# Sequence edits in a minibinder against signal peptidase I

The target was signal peptidase I from Hazenella coriacea.

Target sequence: MSPNLDDGEIVVMKKAQGVERGEIIFFRSENYNYIKRVIGLPGDRLDLKGGRVYLNGSLLEERYLGQLDQIEIESIHVPKDHLFVLGDDRLNSIDSRHFGFIPIKNVEGIILQ

Starting minibinder: DLNKDKIIRMKIAKPPPDDPDFKGGVVIVIELPPYKGVKDPEKLALELAKDLKKVVDKYKNKPDFPEQIKKFVETIEPYTTLFNIVFSIEN

Co-folded model of the target and the binder:
Amino acid sequence: MSPNLDDGEIVVMKKAQGVERGEIIFFRSENYNYIKRVIGLPGDRLDLKGGRVYLNGSLLEERYLGQLDQIEIESIHVPKDHLFVLGDDRLNSIDSRHFGFIPIKNVEGIILQ
Amino acid sequence: DLNKDKIIRMKIAKPPPDDPDFKGGVVIVIELPPYKGVKDPEKLALELAKDLKKVVDKYKNKPDFPEQIKKFVETIEPYTTLFNIVFSIEN
């Protein structure tokens, strides 16, 4: 069976030794593959207020955003060996606000832009 | 599979049904580890992705789409031999 390319995206992924904040990653969670942006690294404290992210008390610069949701979550502490990820479409994305932290071991690669 | 240390792989990802950040049912991901004989493998992979996108966009609703994909794969065959690139489908 040939893959159905009519409706899909074509992205380039590279394998990486580590993950940096702000990178877009490809990972597996349960039965799905996801593409999300890394917002929190192990040890980070995050607060989601007014649709914006505060990293360790300071507003995170996020130039890629459009329309925001208004979900507020305080005192997010990213555990060891895990990441907190968000989609850039904050209103509609299914991400760490819904499924929590992801293990770094589940990261398959970094998406090249 | 005889060529497991390929530089570029194409695989199909299974995105969640309602996720706007990753739309569409099928995604081809080109994986590119470093290769000492290639000066800029990331640039090569991005160019191949652009070329594949052009083929998909031009033929995606045409009856010869399967043939055009096959021709694209054959066109990159010299690169697949030189850089251990393989086209595969992940289950």
């Amino acid at each position: 069976m040939s893959p159905n390319l009519d409706d899909g995206e074509i992205v380039v992924m590279k394998k990486a030794q580590g993950v940096e904040r702000g990178e877009i990653i490809f990972f597996r969670s349960e039965n799905y593959n996801y593409i999300k942006r890394v917002i929190g690294l192990p040890g980070d404290r995050l607060d989601l207020k007014g649709g914006r992210v505060y990293l360790n008390g300071s507003l995170l610069e996020e130039r890629y955003l459009g329309q925001l949701d208004q979900i507020e979550i305080e005192s997010i502490h990213v555990p060891k060996d895990h990441l907190f990820v968000l989609g850039d479409d904050r209103l509609n994305s299914i991400d760490s606000r819904h499924f929590g932290f992801i293990p770094i071991k589940n990261v398959e690669g970094i998406i090249l832009q | 599979d005889l060529n497991k240390d390929k530089i570029i792989r194409m695989k199909i990802a299974k995105p969640p049904p309602d996720d706007p950040d990753f739309k569409g049912g099928v995604v081809i991901v080109i994986e590119l580890p470093p290769y000492k004989g290639v000066k800029d493998p990331e640039k090569l992979a991005l160019e191949l992705a652009k070329d594949l996108k052009k083929v998909v966009d031009k033929y995606k609703n045409k009856p010869d789409f399967p043939e055009q994909i096959k021709k694209f794969v054959e066109t990159i065959e010299p690169y697949t031999t030189l850089f251990n690139i393989v086209f595969s489908i992940e289950n």

Every structure and binding outcome described here was computed rather than measured.

## Leu32Ser + Ala49Asp

The Leu32Ser + Ala49Asp variant was predicted to bind the target less tightly than the starting design, the first incumbent. The edits made one position on the binder's second strand and one on its first helix more polar. Neither design was placed reliably on the target, so contacts could not explain the decline.

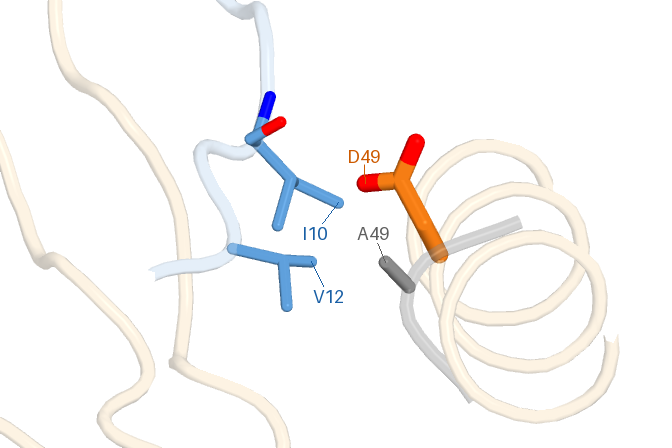
Ala49Asp near target Ile10 and Val12, with the old side chain gray, the new one orange and target residues blue. Only one of the repeated predictions is pictured each time, with dashes for its possible hydrogen bonds; the text follows the consensus of the predictions, so the two can differ.

## Pro20Gly + Val27Ala

In the model, Pro20Gly + Val27Ala appeared to leave the binder no better or worse at binding. The edits removed a rigid ring from a loop and shortened a second-strand side chain, and the binding mode remained uncertain.

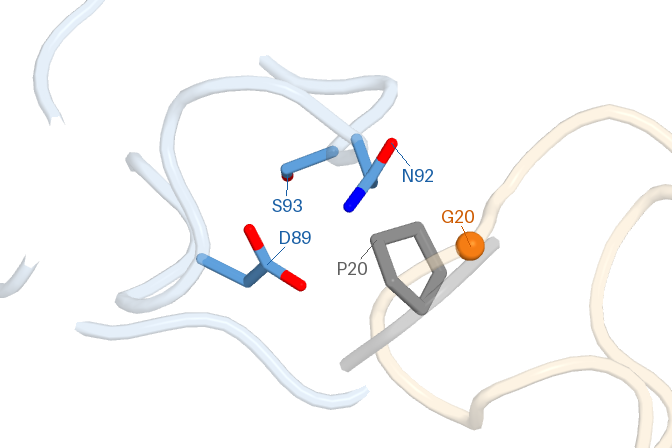
Pro20Gly near target Asp89, Asn92 and Ser93.

## Lys11Leu + Ile89Val

For Lys11Leu + Ile89Val, predicted binding was on par with the incumbent's. The binder's first strand lost a charge and its third a methyl group, again without a dependable placement.

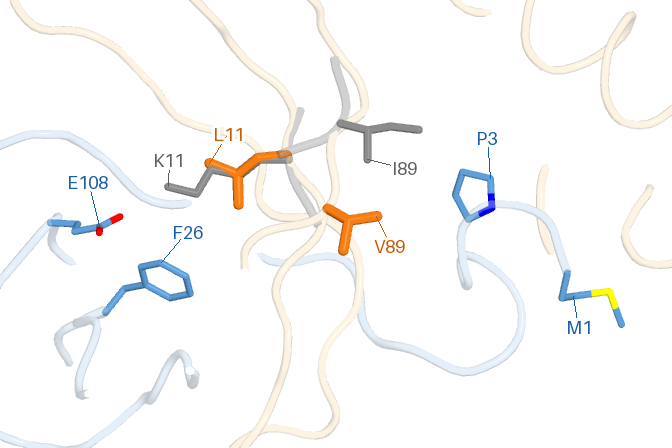
Lys11Leu and Ile89Val, with target Met1, Pro3, Phe26 and Glu108.

## Met10Phe + Asp21Gln

The Met10Phe + Asp21Gln form was predicted to perform better than the incumbent, and replaced it. A defined pose emerged. Phe10, on the binder's first strand, made no consistent target contact. Gln21, in a loop, formed backbone-to-backbone hydrogen bonds with target Leu5 and Asn92, and also hydrogen-bonded to target Lys36 and the backbone of Ile35. Glutamine reaches further than aspartate and can both donate and accept hydrogen bonds, which plausibly suited this site, although neither edit was tested separately.

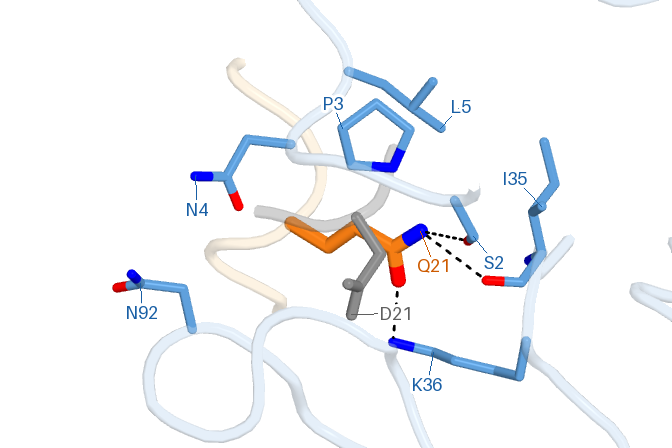
Asp21Gln among target Leu5, Ile35, Lys36 and Asn92.

## Val26Ala + Leu32Phe

With Val26Ala + Leu32Phe, predicted binding was impaired. Both edits lay on the second strand, which paired with the target's backbone. Ala26 lost valine's backbone bond to target Glu9. Phe32 gained one to target Lys15 but lost leucine's packing against Val12 and Lys14, while binder Ala45 also left target Val12. Poorer coverage of that hydrophobic side chain may have outweighed the gains, which included a salt bridge between binder Glu31 and target Lys15.

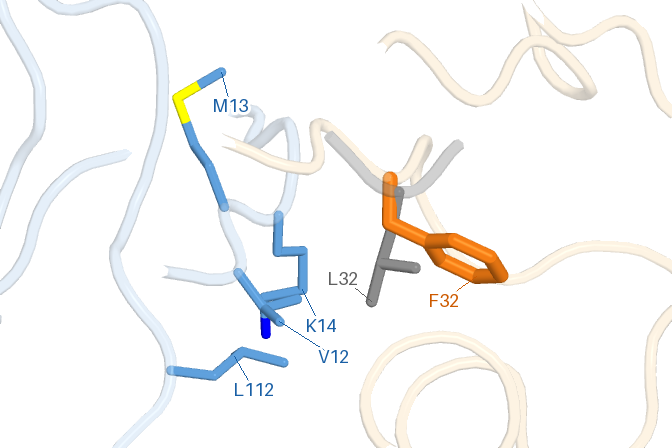
Leu32Phe beside target Val12, Met13, Lys14 and Leu112.

## Pro17Tyr + Phe22Ile

The Pro17Tyr + Phe22Ile variant was predicted to bind far less tightly than the incumbent. In the binder's loop, Pro17 had rested against target Tyr32, and Phe22 against Leu5, Tyr34 and Ile35. After the edits, no reliable pose remained. Proline's rigidity, phenylalanine's broad nonpolar face, or both may have been needed to seat the loop.

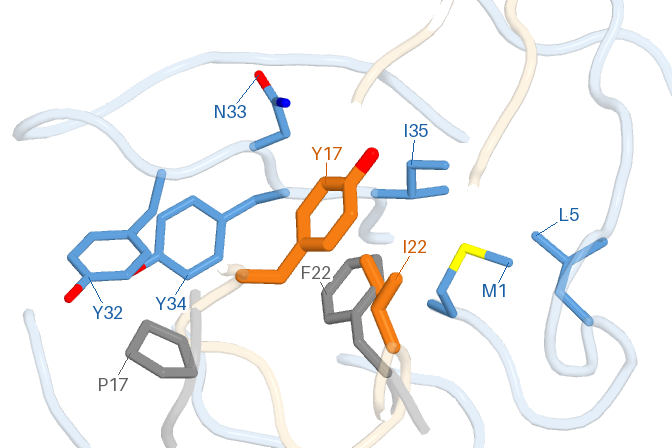
Phe22Ile and Pro17Tyr near target Leu5, Tyr32, Tyr34 and Ile35.

## Pro20Ser + Lys23Met + Gly25Lys + Lys53Arg

In the model, Pro20Ser + Lys23Met + Gly25Lys + Lys53Arg left the binder worse at binding, and its placement became uncertain. In the incumbent's loop, Pro20 had packed against target Asn92 and Ile94, Lys23 had lain along Asn4 to Asp6 with a backbone bond to Leu5, and Gly25 had grazed Asp7. Helical Lys53 had touched target Ile10 and hydrogen-bonded to the Gly8 backbone. No single edit could be blamed.

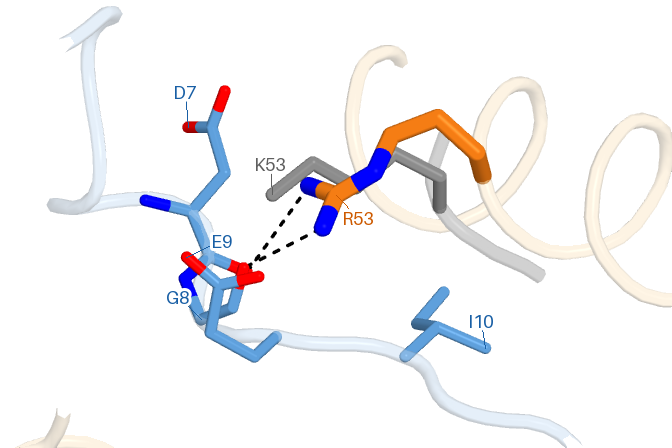
Lys53Arg beside target Asp7, Gly8, Glu9 and Ile10.

## Val26Thr + Ala49Arg

Predicted binding of Val26Thr + Ala49Arg was stronger than the incumbent's, and both edits were carried forward. Thr26 kept backbone bonds to target Asp7 and Gly8 but, like alanine earlier, lost the one to Glu9, so that bond seemed dispensable. Threonine retains valine's strand-favoring branch while adding a hydroxyl suited to this polar turn. Arg49, like alanine before it, packed on target Ile10, presumably through its aliphatic stem. Binder Glu31 gained a salt bridge with target Lys15, although binder Lys53 and Lys60 each lost a packing contact.

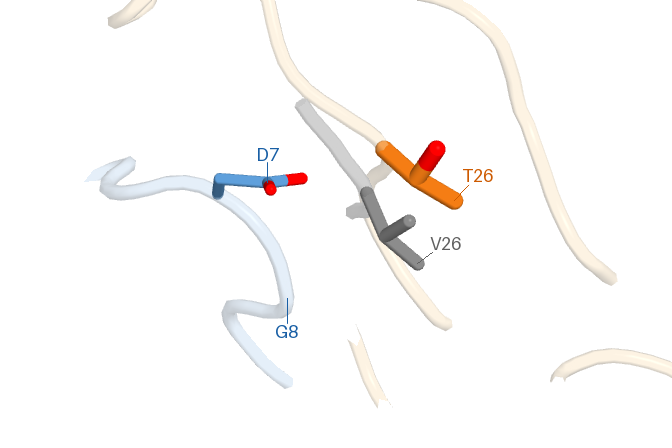
Val26Thr beside target Asp7 and Gly8.

## Val27Ile + Leu82Gly

The Val27Ile + Leu82Gly form was predicted to outperform the incumbent and succeeded it. On the second strand, Val27 had packed against target Val11, whereas the longer isoleucine reached Leu5 and Ile35, possibly filling this hydrophobic patch more completely. Binder Asn91 also gained a hydrogen bond to target Asn33. Loop position 82 had no persistent target contact in either design, though an indirect contribution could not be excluded.

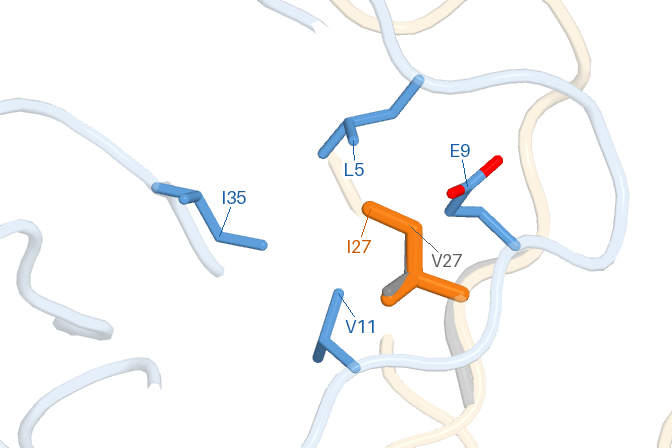
Val27Ile among target Leu5, Glu9, Val11 and Ile35.

## Glu31Asp + Leu52Tyr

Glu31Asp + Leu52Tyr brought a large predicted impairment, and the pose shifted. On the second strand, the shorter Asp31 preserved the salt bridge to target Lys15 but lost glutamate's packing against Met13 and Lys15. Helical Tyr52 still touched target Ile10, as leucine had. Binder Ala13, Lys14 and Gln21 lost contacts with target Phe26, Asn33 and Lys36, respectively. Reduced reach at 31 or added bulk at 52 may have unsettled the interface.

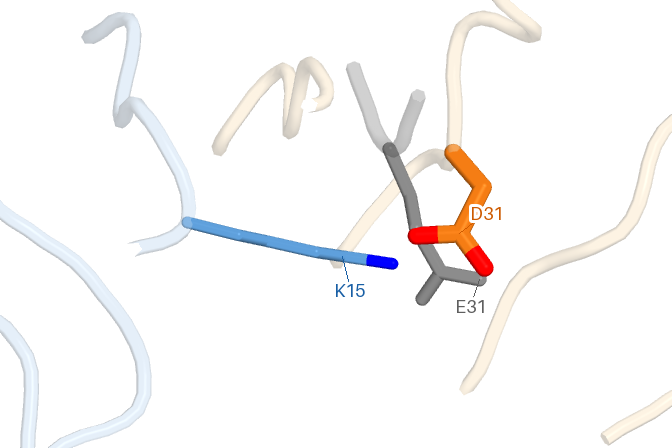
Glu31Asp near target Lys15, with the old binder laid onto the new pose.

## Leu32Val + Glu42Tyr

The Leu32Val + Glu42Tyr variant was expected to bind about as tightly as the incumbent, which was retained. Val32 gave up packing on target Val12 and Met13, still touched Lys14, and added a backbone bond to Lys15. On the first helix, Tyr42 kept glutamate's contact with target Leu112 and also reached Lys14. The aromatic ring may have offset the smaller strand residue.

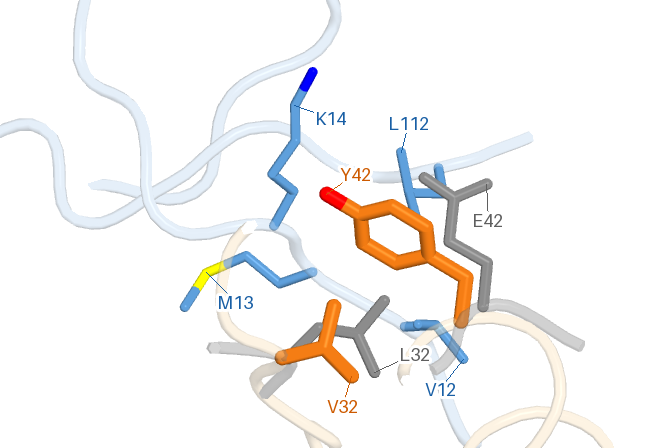
Leu32Val and Glu42Tyr around target Val12, Met13, Lys14 and Leu112.

## Lys11Gln + Glu42Gln

In the model, Lys11Gln + Glu42Gln left the binder far worse at binding. Lys11 had only brushed target Met13 and Glu108, and Gln11 packed on Phe26 instead. Gln42 lost the contact with target Leu112, and binder Asn91 lost its bond to target Asn33. Removing charges near target Glu108 and Lys14 may have mattered, but neutral Tyr42 had been tolerated, and the contacts did not account for so large a decline.

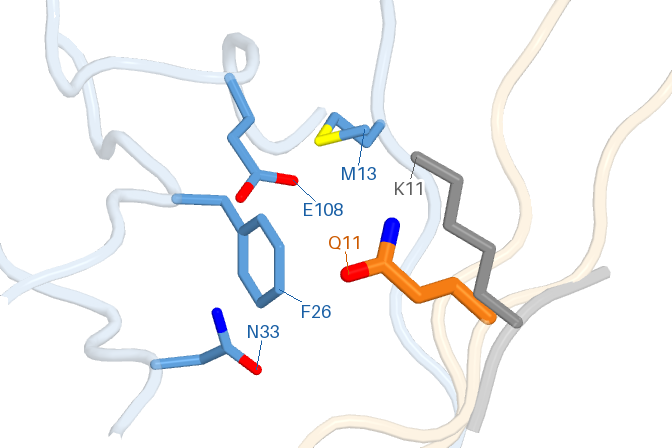
Lys11Gln near target Met13, Phe26, Asn33 and Glu108.

## Ala13Gly + Glu42Lys

Predicted binding of Ala13Gly + Glu42Lys was far weaker than the incumbent's. In the loop, Ala13 had packed against target Phe26 and Asn33, whereas glycine merely grazed Asn33, having no methyl group to offer. Lys42 lost contact with target Leu112 and placed a positive charge in the vicinity of target Lys14. Both declining variants at position 42 had lost the Leu112 contact that tyrosine preserved, suggesting that it mattered, although each carried a second edit.

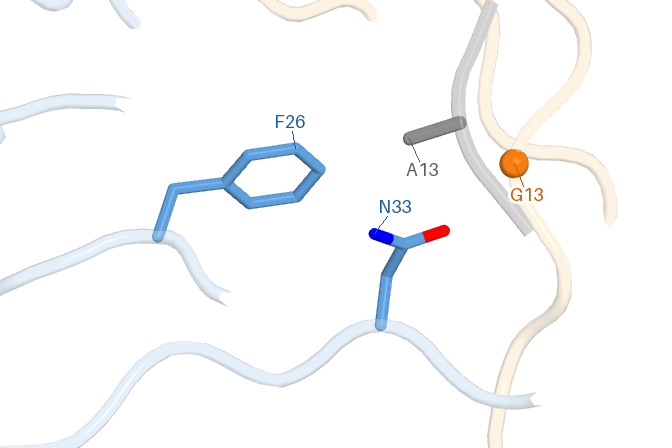
Ala13Gly beside target Phe26 and Asn33.

## Lys14His + Leu52Lys

The Lys14His + Leu52Lys form was predicted to perform far worse than the incumbent, with a displaced pose. Loop residue His14 kept only one of lysine's two hydrogen bonds to target Asn33 and no longer packed on Tyr32. Lys52 lost contact with target Ile10, and binder Asp19 left target Ile94. Both replacements of Leu52 had thus accompanied a shifted pose, consistent with a preference for a compact hydrophobic side chain there.

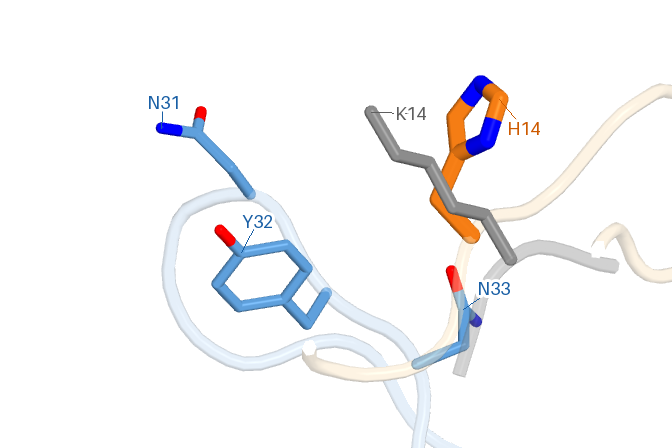
Lys14His beside target Asn31, Tyr32 and Asn33.

## Asp1Ser + Lys36Asn + Lys39Glu + Thr80Phe

With Asp1Ser + Lys36Asn + Lys39Glu + Thr80Phe, predicted binding was enhanced, and the variant became the incumbent. None of these binder loop positions contacted the target consistently, before or after. Binder Leu32 gained a backbone bond to target Lys15 but lost some packing, and binder Lys23 regained contact with target Asp6. Binder Glu31 lost its salt bridge and approached the like-charged target Glu108. These mixed changes did not explain the improvement, which may have arisen through the binder's fold or overall charge.

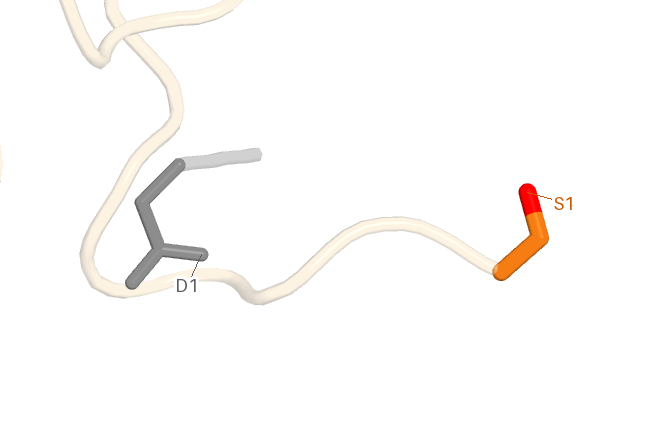
Asp1Ser, with the old binder laid onto the new pose and no target residue close enough to draw.

## Pro17Ser + Pro34Lys

The Pro17Ser + Pro34Lys variant was predicted to bind less tightly than the incumbent. Ser17 kept proline's contact with target Tyr32 and added hydrogen bonds to Asn33 and Tyr34. Lys34, also in a loop, extended its packing from target Lys15 to Ala16 and Gln17. However, binder Ala13 left target Phe26 and Asn33, and binder Lys14 lost its backbone pairing with Asn33. Removing the prolines probably let the loops rearrange at the expense of established contacts.

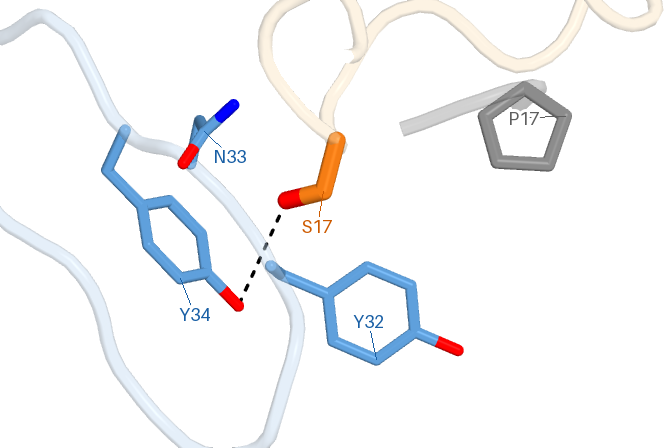
Pro17Ser near target Tyr32, Asn33 and Tyr34, with the old binder laid onto the new pose.

## Pro16Arg + Glu31Leu + Pro34Phe + Lys53Phe

In the model, Pro16Arg + Glu31Leu + Pro34Phe + Lys53Phe left the binder far worse at binding. Arg16 retained packing on target Tyr32 and Tyr34, reached Ile94, and hydrogen-bonded to Asn33 and Tyr34. Leu31 removed the like-charge pairing with target Glu108, although binder Glu90 acquired one. Phe34 touched target Gln17 as well as Lys15. Phe53, whose ring lacks a donor, lost lysine's hydrogen bonds to the backbone of target Asp7 and Gly8. Binder Ala13 and Lys14 again lost their contacts described above, suggesting another unfavorable loop rearrangement.

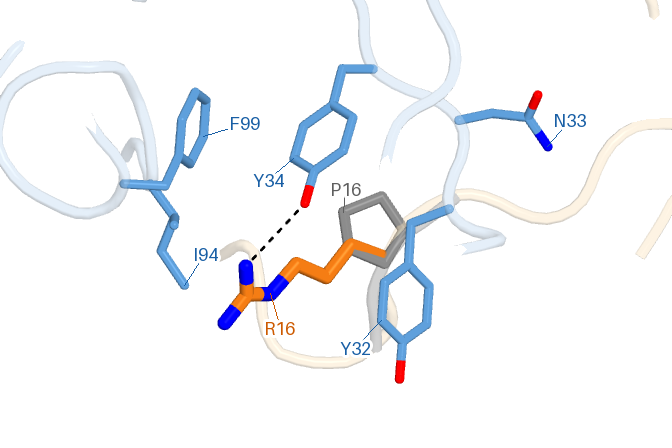
Pro16Arg among target Tyr32, Asn33, Tyr34, Ile94 and Phe99.

## The final design and what the target favors

The best design combined Asp1Ser + Met10Phe + Asp21Gln + Val26Thr + Val27Ile + Lys36Asn + Lys39Glu + Ala49Arg + Thr80Phe + Leu82Gly. It was predicted to bind far better than the starting design, through a confidently modelled interface.

Final sequence: SLNKDKIIRFKIAKPPPDDPQFKGGTIIVIELPPYNGVEDPEKLALELRKDLKKVVDKYKNKPDFPEQIKKFVETIEPYFTGFNIVFSIEN

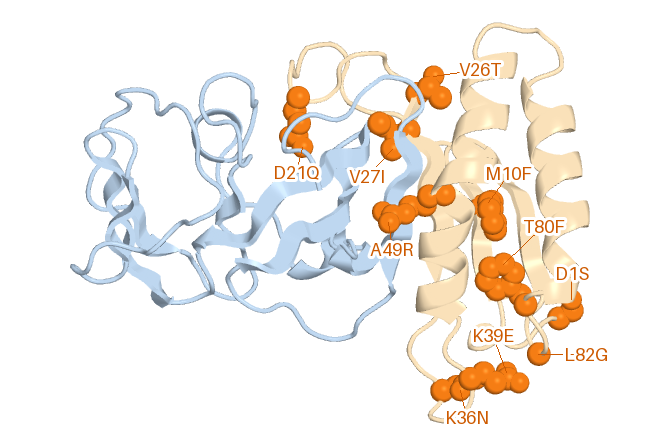
The final complex, with the target pale blue, the binder pale orange and the changed side chains as orange spheres.

Because edits always came in groups, individual preferences remained inferences. The predictions favored a binder strand, residues 26 to 32, paired with the target backbone from Asp7 to Lys15. Along it, they favored threonine at 26, hydrogen-bonded to target Asp7, and aliphatic side chains at 27 to 30 and 32, covering target Leu5, Ile10, Val11, Val12 and Phe26. On the helix, Arg49 and Leu52 packed on target Ile10, Lys53 donated hydrogen bonds to the Asp7–Gly8 turn, and Glu42 both touched Leu112 and formed a salt bridge with target Lys14.

In the binder's long loop, the predictions favored a small nonpolar Ala13 against target Phe26, Lys14 bonded through its backbone to Asn33, and prolines at 16 and 17 against Tyr32. They also favored a hydrogen-bonding Gln21 near target Lys36 and Asn92, and an aromatic Phe22 on Leu5, Tyr34 and Ile35. Binder Lys11 and Asp19 supplied complementary charges for target Glu108 and Lys36.

The predictions argued against replacing those prolines or Leu52, shortening Glu31, removing the hydrogen-bond donor at 53, or uncovering target Leu112. New contacts generally did not compensate when the binder lost its hold on target Phe26 and Asn33.